User: Which surface does this minibinder cover on its target, a MYND-type domain-containing protein from Aspergillus?

The target sequence, possibly a single domain, is: MTISYPDLRDTNRFPGFAAIPIEDLDTHELTPGIDGCLLLEILAYETSPFLVIGTRSTDLHLVTLRFEGPDRGRALSQCPHLKVGNTIAIMHARKHQFGIEVYGIRVYEYRQLKIIPTSLDELLELSDEMRTWPLSFAAHQRCHWCRNEPDQITTCDGCGVIGYCNSGCRAGSWNINKHKEFCKVIQNQNFRSLMIEMGHE

The starting binder, 86 residues long, is: DEEKQRKLSRLLDEFNREFRKLERAAREDRPVRDLLRKVYDLQRKIMRAMLAFENADEFSRDVQEKLRQKNESIRELMREKPDIGR

In silico complex, binder last:
């Protein structure tokens, strides 16, 4: 049995903005789309009179999110992760037509929208890296740094996904293999929901 | 209003100038890291200015498409010269 982390570059699961369905034309065959998770980097936002977020998608579209539900996006406006440079993931994203050939995202509810506190480029790089990991890392049988299979592996106290032979190997993984930067992202619940737990609420 | 349009126009002009510097540096194999950062910073400022500008849907569409094309050009430069952004 082979278990691999999702490929955040797989456009069948993580479509670009051009490829997602159009909300107003759900039953119309003229604009079919891929039902997936849209990944967006936050470029700017304004909180008054309602939350509007300017983003850039993986297919490089500039995409406006307008929070038109009853709270006008106030809950998200208070979120410490609403920062320029962080990534928004929207499950089952659909385009809304705001004008003649003007499309964006209209948000009423937050259940399918998550903010991951890292850039889109770093998120994709971490996905690439994790997809190279052998199953023996997650089984805690192989050291992340030296790749040996010692009798005992000390798991990473932060993320719990990889482990080490000893403190020297931890230092190599942490400082040279960039785990210092990745470990914090892997600990984030929204990242875990997307990459590790799959289907978690 | 006219002040928002003037600000957006100034930002677009600055973006185009810095983008041309980026293209020239890439052609001449000069370091582009600071130029890339400046170009992306200007894109963020343009997006913020556009968010304040609610009655220019067609204008916003044109600006967004032009920026998308420039972003694609940057992606192509990075593909052709892998070390250029380092």

Model: It covers a patch of strands and adjoining loops. Binder helix 2 lies across the target's Leu43, Ala44, Tyr45 and Val52 to Gly54, while helix 3 meets its Leu60, His61 and Leu62. The target's charged Glu46, Arg56 and Glu101 border this largely nonpolar surface. All structures and outcomes here are model predictions, untested by experiment.

Each variant is compared with the working design, the best so far, which is initially the starting binder.

User: What happens with L67M and R75Y together?

Model: In binder helix 3, Leu67 touches target Leu62, while Arg75 rests against target Leu60 and hydrogen-bonds to the backbone of target Thr58. The variant ranks worse. Both new side chains keep the leucine contacts, but the hydrogen bond disappears. That loss is a plausible cause, although the methionine may contribute.

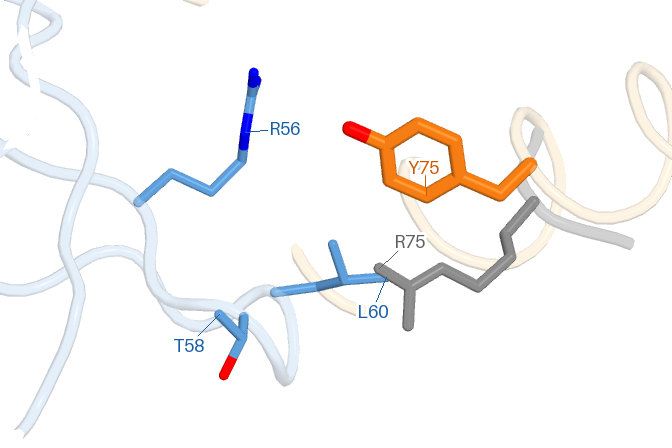
R75Y is shown with the old side chain in gray, the new one in orange, and target Arg56, Thr58 and Leu60 in blue. Dashes in these pictures mark polar contacts in a single prediction; the text follows the consensus of the predictions, so the two can differ.

User: And R75I alone?

Model: This replaces the same arginine, with its links to target Thr58 and Leu60. The modelled interface deteriorates. Isoleucine still meets Leu60, but its side chain cannot donate a hydrogen bond, and a salt bridge between binder Arg48 and target Glu46 also goes. Nonpolar contact alone seems insufficient here in this pose.

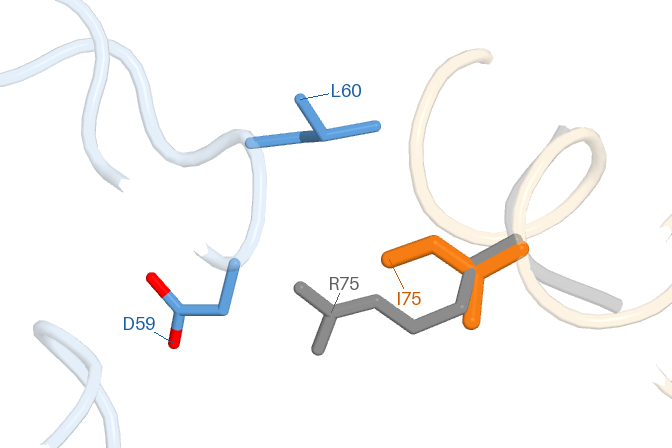
R75I appears beside target Asp59 and Leu60, with the old binder overlaid on the new pose.

User: What about L51M with R68F?

Model: Binder Leu51, in helix 2, nestles among target Ala44, Tyr45, Val52, Ile53 and Gly54; binder Arg68, in helix 3, touches target Leu60 and His61. The pair is computed to be strongly unfavorable. Methionine trades Gly54 for target Glu46, and phenylalanine keeps only His61. Either substitution could be spoiling the fit.

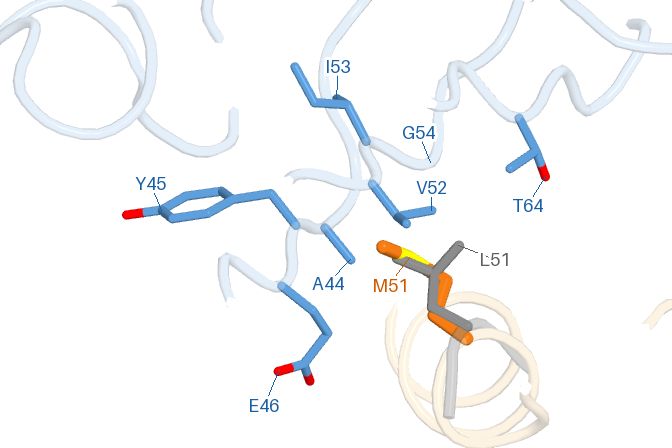
L51M is shown among target Ala44 to Glu46 and Val52 to Gly54.

User: How do Q5N and L51F fare?

Model: Binder Gln5, in helix 1, has no lasting contact with the target, whereas Leu51 occupies that patch around target Tyr45 and Val52. This variant ranks far worse. Asn5 stays out of the interface, and Phe51 adds target Glu46 to the leucine's partners. The binder shifts and its Arg48 loses the salt bridge, perhaps to accommodate the ring.

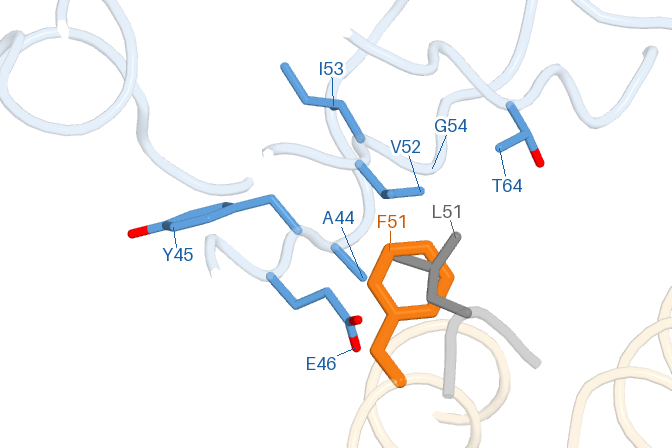
The view of L51F includes target Ala44 to Glu46, Val52 to Gly54, and Thr64.

User: What does R44I do?

Model: Binder Arg44, in helix 2, lies against target Leu43. The modelled interface deteriorates sharply. The binder can no longer be placed reliably on the target, so there are no new contacts to explain the result.

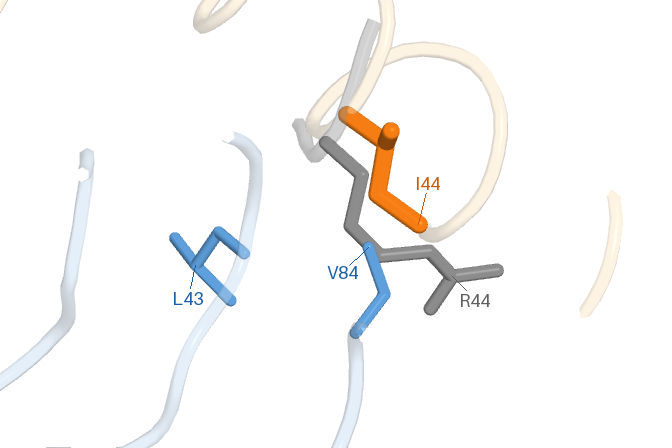
R44I is shown with target Leu43 and Val84.

User: And D57E combined with R75H?

Model: Asp57, in a binder loop, grazes target Phe98 and Val102; binder Arg75 contacts target Thr58 and Leu60. The combination is computed to be unfavorable. Glu57 settles against Phe98 and Val102 and forms a salt bridge with target Arg66, while His75 retains only Leu60. As with tyrosine and isoleucine, losing the Thr58 hydrogen bond may be the cost.

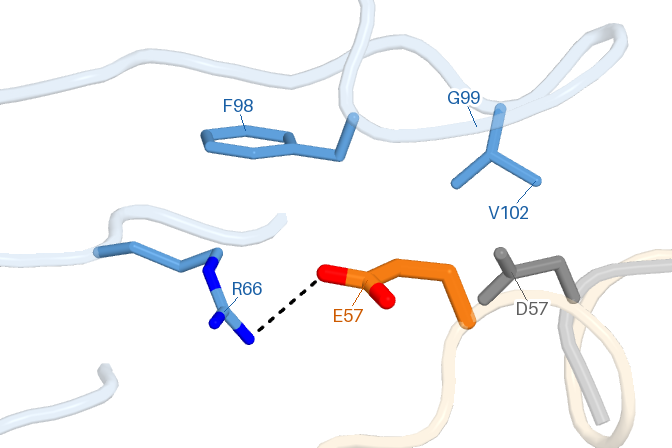
D57E appears with target Arg66, Phe98, Gly99 and Val102.

User: What does L51F do by itself?

Model: Only the binder leucine facing target Ala44, Tyr45 and Val52 to Gly54 changes. The variant ranks far worse, so this substitution needs no help from Q5N to do harm. The ring again reaches target Glu46, but binder Gln64 leaves target Leu62 and binder Arg75 loses its hydrogen bond. Extra bulk on helix 2 probably disturbs the seating of helix 3.

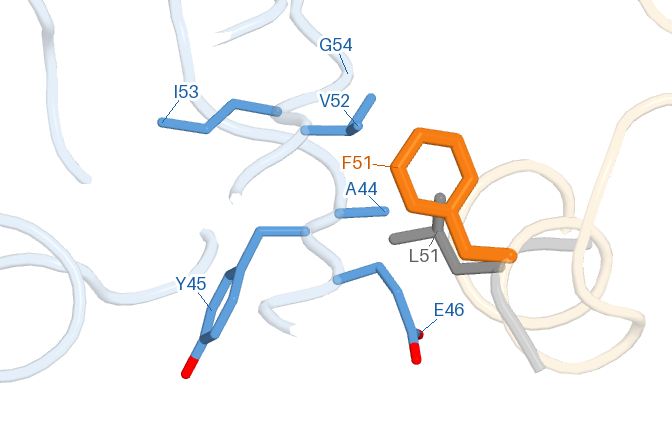
L51F is shown with target Ala44 to Glu46 and Val52 to Gly54, the old binder superimposed on the new pose.

User: What about L67M plus N71W?

Model: On binder helix 3, Leu67 touches target Leu62 and Asn71 touches target Leu60. The modelled interface deteriorates. Trp71 maintains the Leu60 contact, but Met67 only brushes Leu62. The large indole may hold the helix away, though the two effects cannot be separated here.

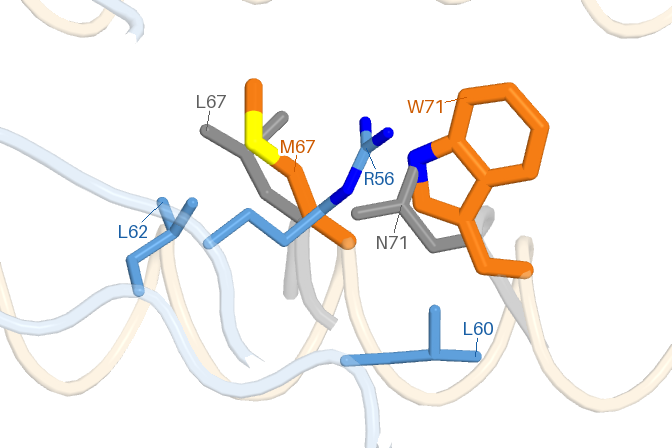
N71W and L67M appear with target Arg56, Leu60 and Leu62.

User: How does R44P fare?

Model: It removes the binder arginine beside target Leu43. The substitution is computed to be unfavorable. Proline still touches Leu43, but among other changes binder Leu51 loses target Gly54 and binder Gln64 loses target Leu62. Proline tends to strain helices, yet isoleucine does more harm here, so the loss of arginine itself may matter.

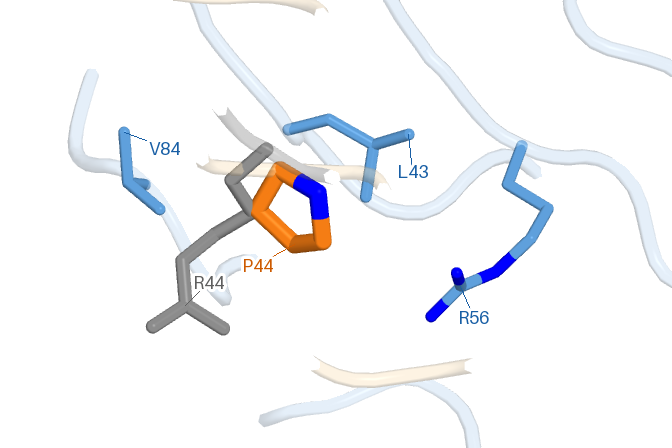
R44P is shown near target Leu43, Arg56 and Val84.

User: And R44L with R61L?

Model: Binder Arg44 contacts target Leu43. Binder Arg61, in helix 3, forms a salt bridge with target Glu101 and a hydrogen bond to the backbone of target Ile100. The variant ranks far worse, and its position on the target is too uncertain to read contacts from. Leucine cannot reproduce those polar interactions, but either substitution could be responsible.

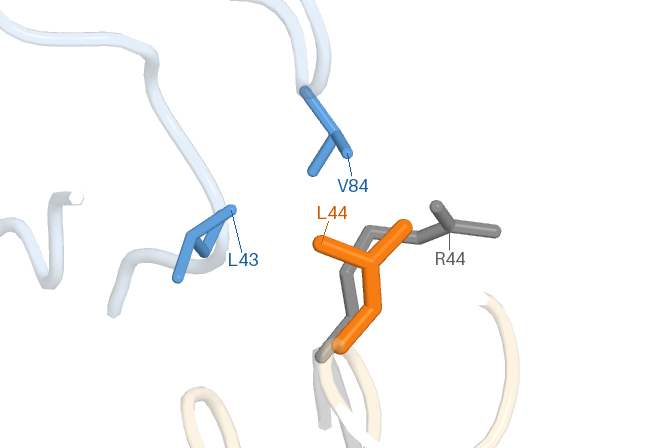
R44L appears with target Leu43 and Val84, the variant overlaid on the earlier design's pose.

User: What comes of D57I and N71I?

Model: Binder Asp57 skims target Phe98 and Val102, and binder Asn71 meets target Leu60. The modelled interface deteriorates greatly. Ile57 just reaches target Thr64 and Ile71 keeps Leu60, while binder Arg48 loses its salt bridge and binder Leu51 loses target Tyr45 and Gly54. One or both branched side chains may unsettle helix 2 indirectly.

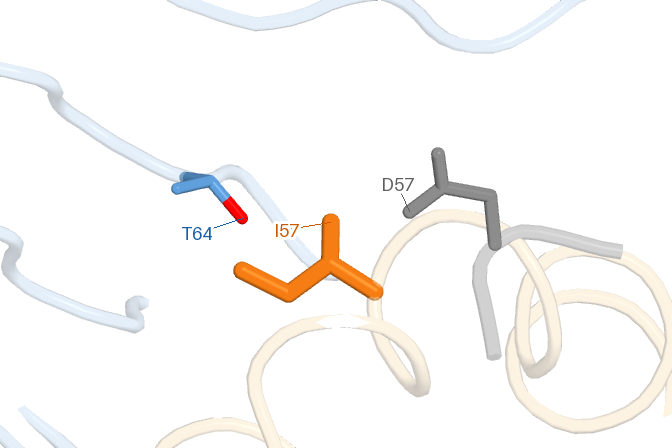
D57I is shown with target Thr64, the old binder superimposed on the new pose.

User: What about D57N with Q64R?

Model: Binder Asp57 has those faint contacts with target Phe98 and Val102, while Gln64, in binder helix 3, rests on target Leu62. The modelled interface improves, and both substitutions enter the working design. Arg64 keeps Leu62 and adds a hydrogen bond to target Thr64; Asn57 only grazes Val102. Arginine's longer reach is a plausible reason, though removing the aspartate's charge could also help.

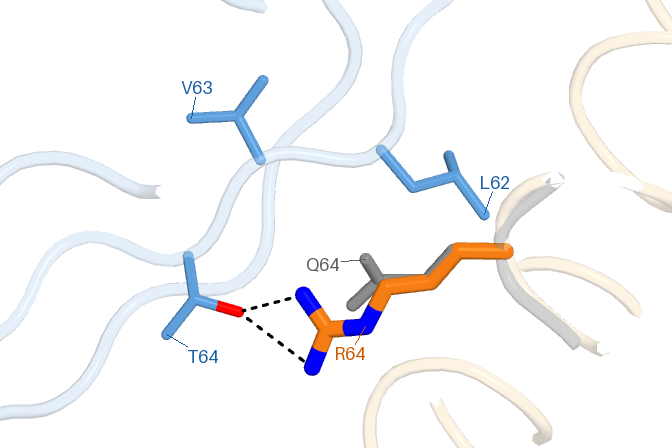
Q64R appears with target Leu62, Val63 and Thr64.

User: What does N71W do on this background?

Model: It replaces the small binder amide next to target Leu60. The substitution is computed to be highly unfavorable. Despite its size, tryptophan makes only glancing contact with target Arg56 and Leu60, suggesting that the ring finds no snug place here.

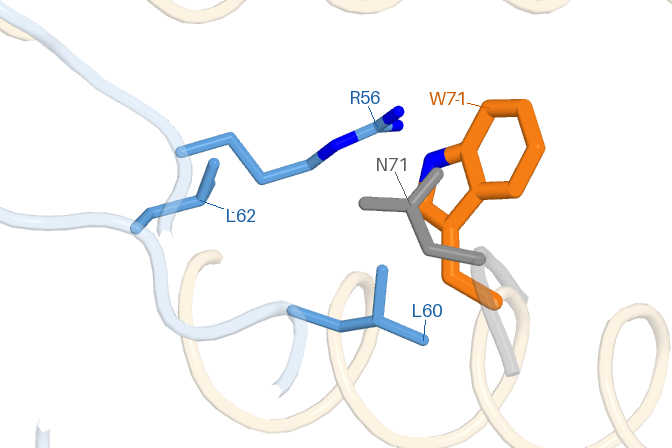
N71W is shown beside target Arg56, Leu60 and Leu62.

User: And Q43W?

Model: Gln43, in binder helix 2, hydrogen-bonds to target Arg56. The variant ranks far worse. Tryptophan gives up that bond and lies against target Leu43 and Leu62. The binder moves, and its Met47 loses Leu43. The ring probably competes for a surface that methionine already covers, while sacrificing a polar anchor.

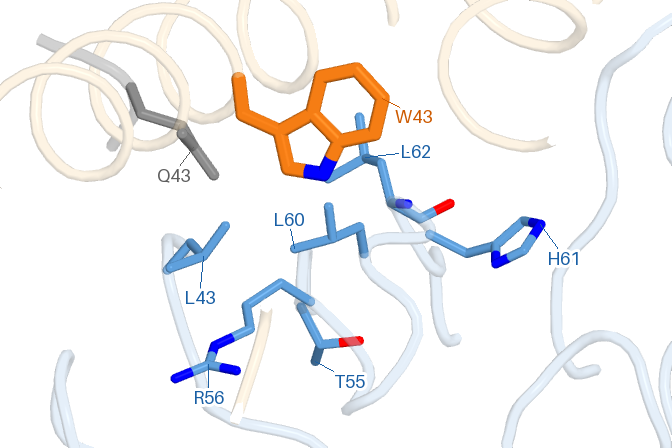
Q43W appears among target Leu43, Thr55, Arg56 and Leu60 to Leu62.

User: How about I74V?

Model: Ile74, in binder helix 3, has no persistent contact with the target. This variant ranks better and becomes the working design. The binder repositions, bringing Val74 against target Leu60 and His61. Binder Tyr40 now meets target Arg56 and Leu60, with a backbone hydrogen bond to Arg56, while binder Arg48 loses target Ala44 and Glu46. Trimming one carbon apparently favors a new seating whose gains outweigh the lost salt bridge.

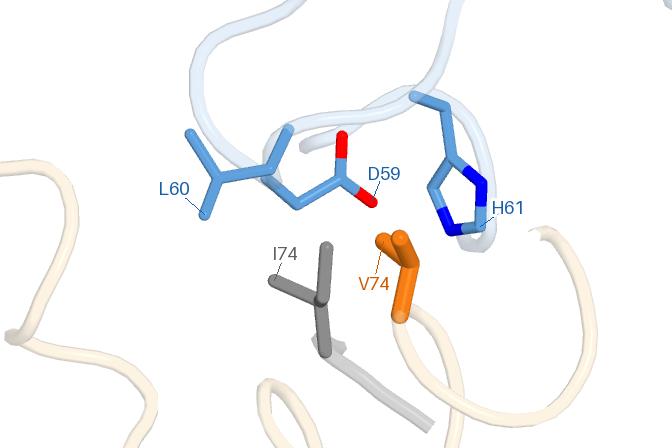
I74V is shown with target Asp59, Leu60 and His61, the old binder overlaid on the new pose.

User: What happens with L67I?

Model: In the new pose, binder Leu67 only brushes target Glu101 and Val102. The modelled interface deteriorates severely. Isoleucine contacts target Leu62, but the binder shifts again and its Tyr40 loses target Arg56 and Leu60. Branching nearer the backbone may undo the seating gained with Val74.

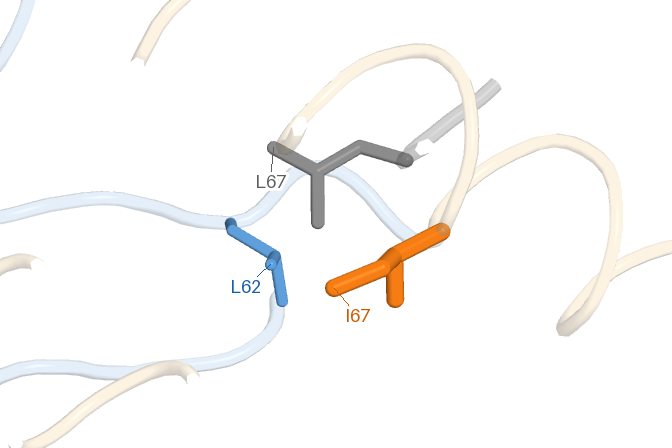
L67I appears with target Leu62, the old binder superimposed on the new pose.

User: And Y40E together with R75T?

Model: Tyr40, in binder helix 2, touches target Arg56 and Leu60 and has the backbone hydrogen bond; binder Arg75 now merely grazes target His61. The variant ranks about the same, so the working design stays. Glu40 keeps both Arg56 interactions, loses Leu60 and sits near the like-charged target Asp121. Thr75 still grazes His61. A backbone bond can survive a side-chain change, and Arg75 has already lost its bond to target Thr58, which may explain the tolerance, although opposing effects could also cancel.

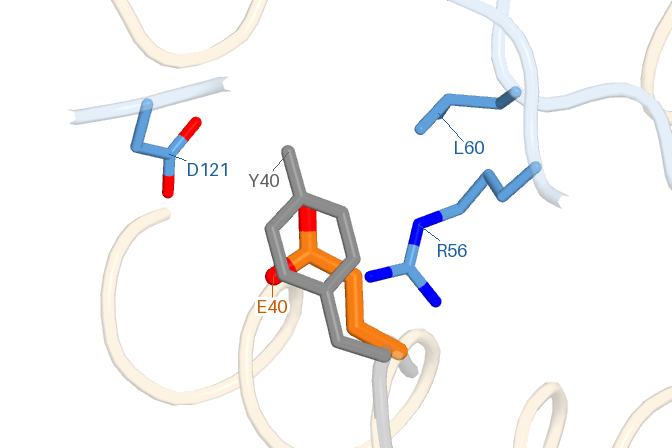
Y40E is shown with target Arg56, Leu60 and Asp121.

User: Which design is best overall?

Model: The one carrying D57N, Q64R and I74V, which ranks far better than the start and has a confidently predicted interface.

Its sequence is: DEEKQRKLSRLLDEFNREFRKLERAAREDRPVRDLLRKVYDLQRKIMRAMLAFENANEFSRDVREKLRQKNESVRELMREKPDIGR

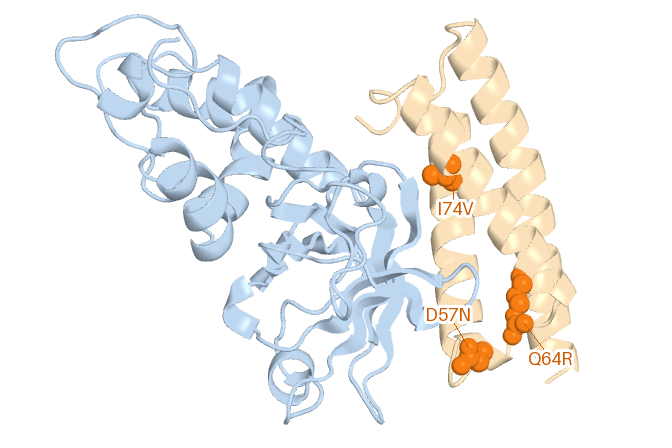
The whole final complex shows the target in pale blue, the binder in pale orange, and side chains differing from the start as orange spheres.

User: What does this target want from a binder?

Model: The predictions favor moderately sized nonpolar side chains over the target's strands. Binder Met47 covers target Leu43, Gly54 and Leu62; binder Leu51 fits against target Ala44 to Glu46 and Val52; and binder Val74 and Met78 gather around target Leu60. Binder Met50, Ala56 and Phe59 surround target Val102.

Around this core, they favor polar residues. Binder Gln43 and the backbone at position 40 hydrogen-bond to target Arg56, and binder Asn71 now bonds to target Glu101. Arginine is preferred at binder position 44, beside target Leu43, and at 64 when paired with Asn57, although Arg64 ends up against target Ile100 instead of Thr64. Binder Arg75 seems valuable only while it reaches the target's Thr58 backbone.

The predictions argue against large aromatic rings at binder positions 43, 51 and 71, isoleucine at 44 or 67, and proline at 44. They favor side chains that let both helices sit well together, since a contact gained locally often comes with losses elsewhere.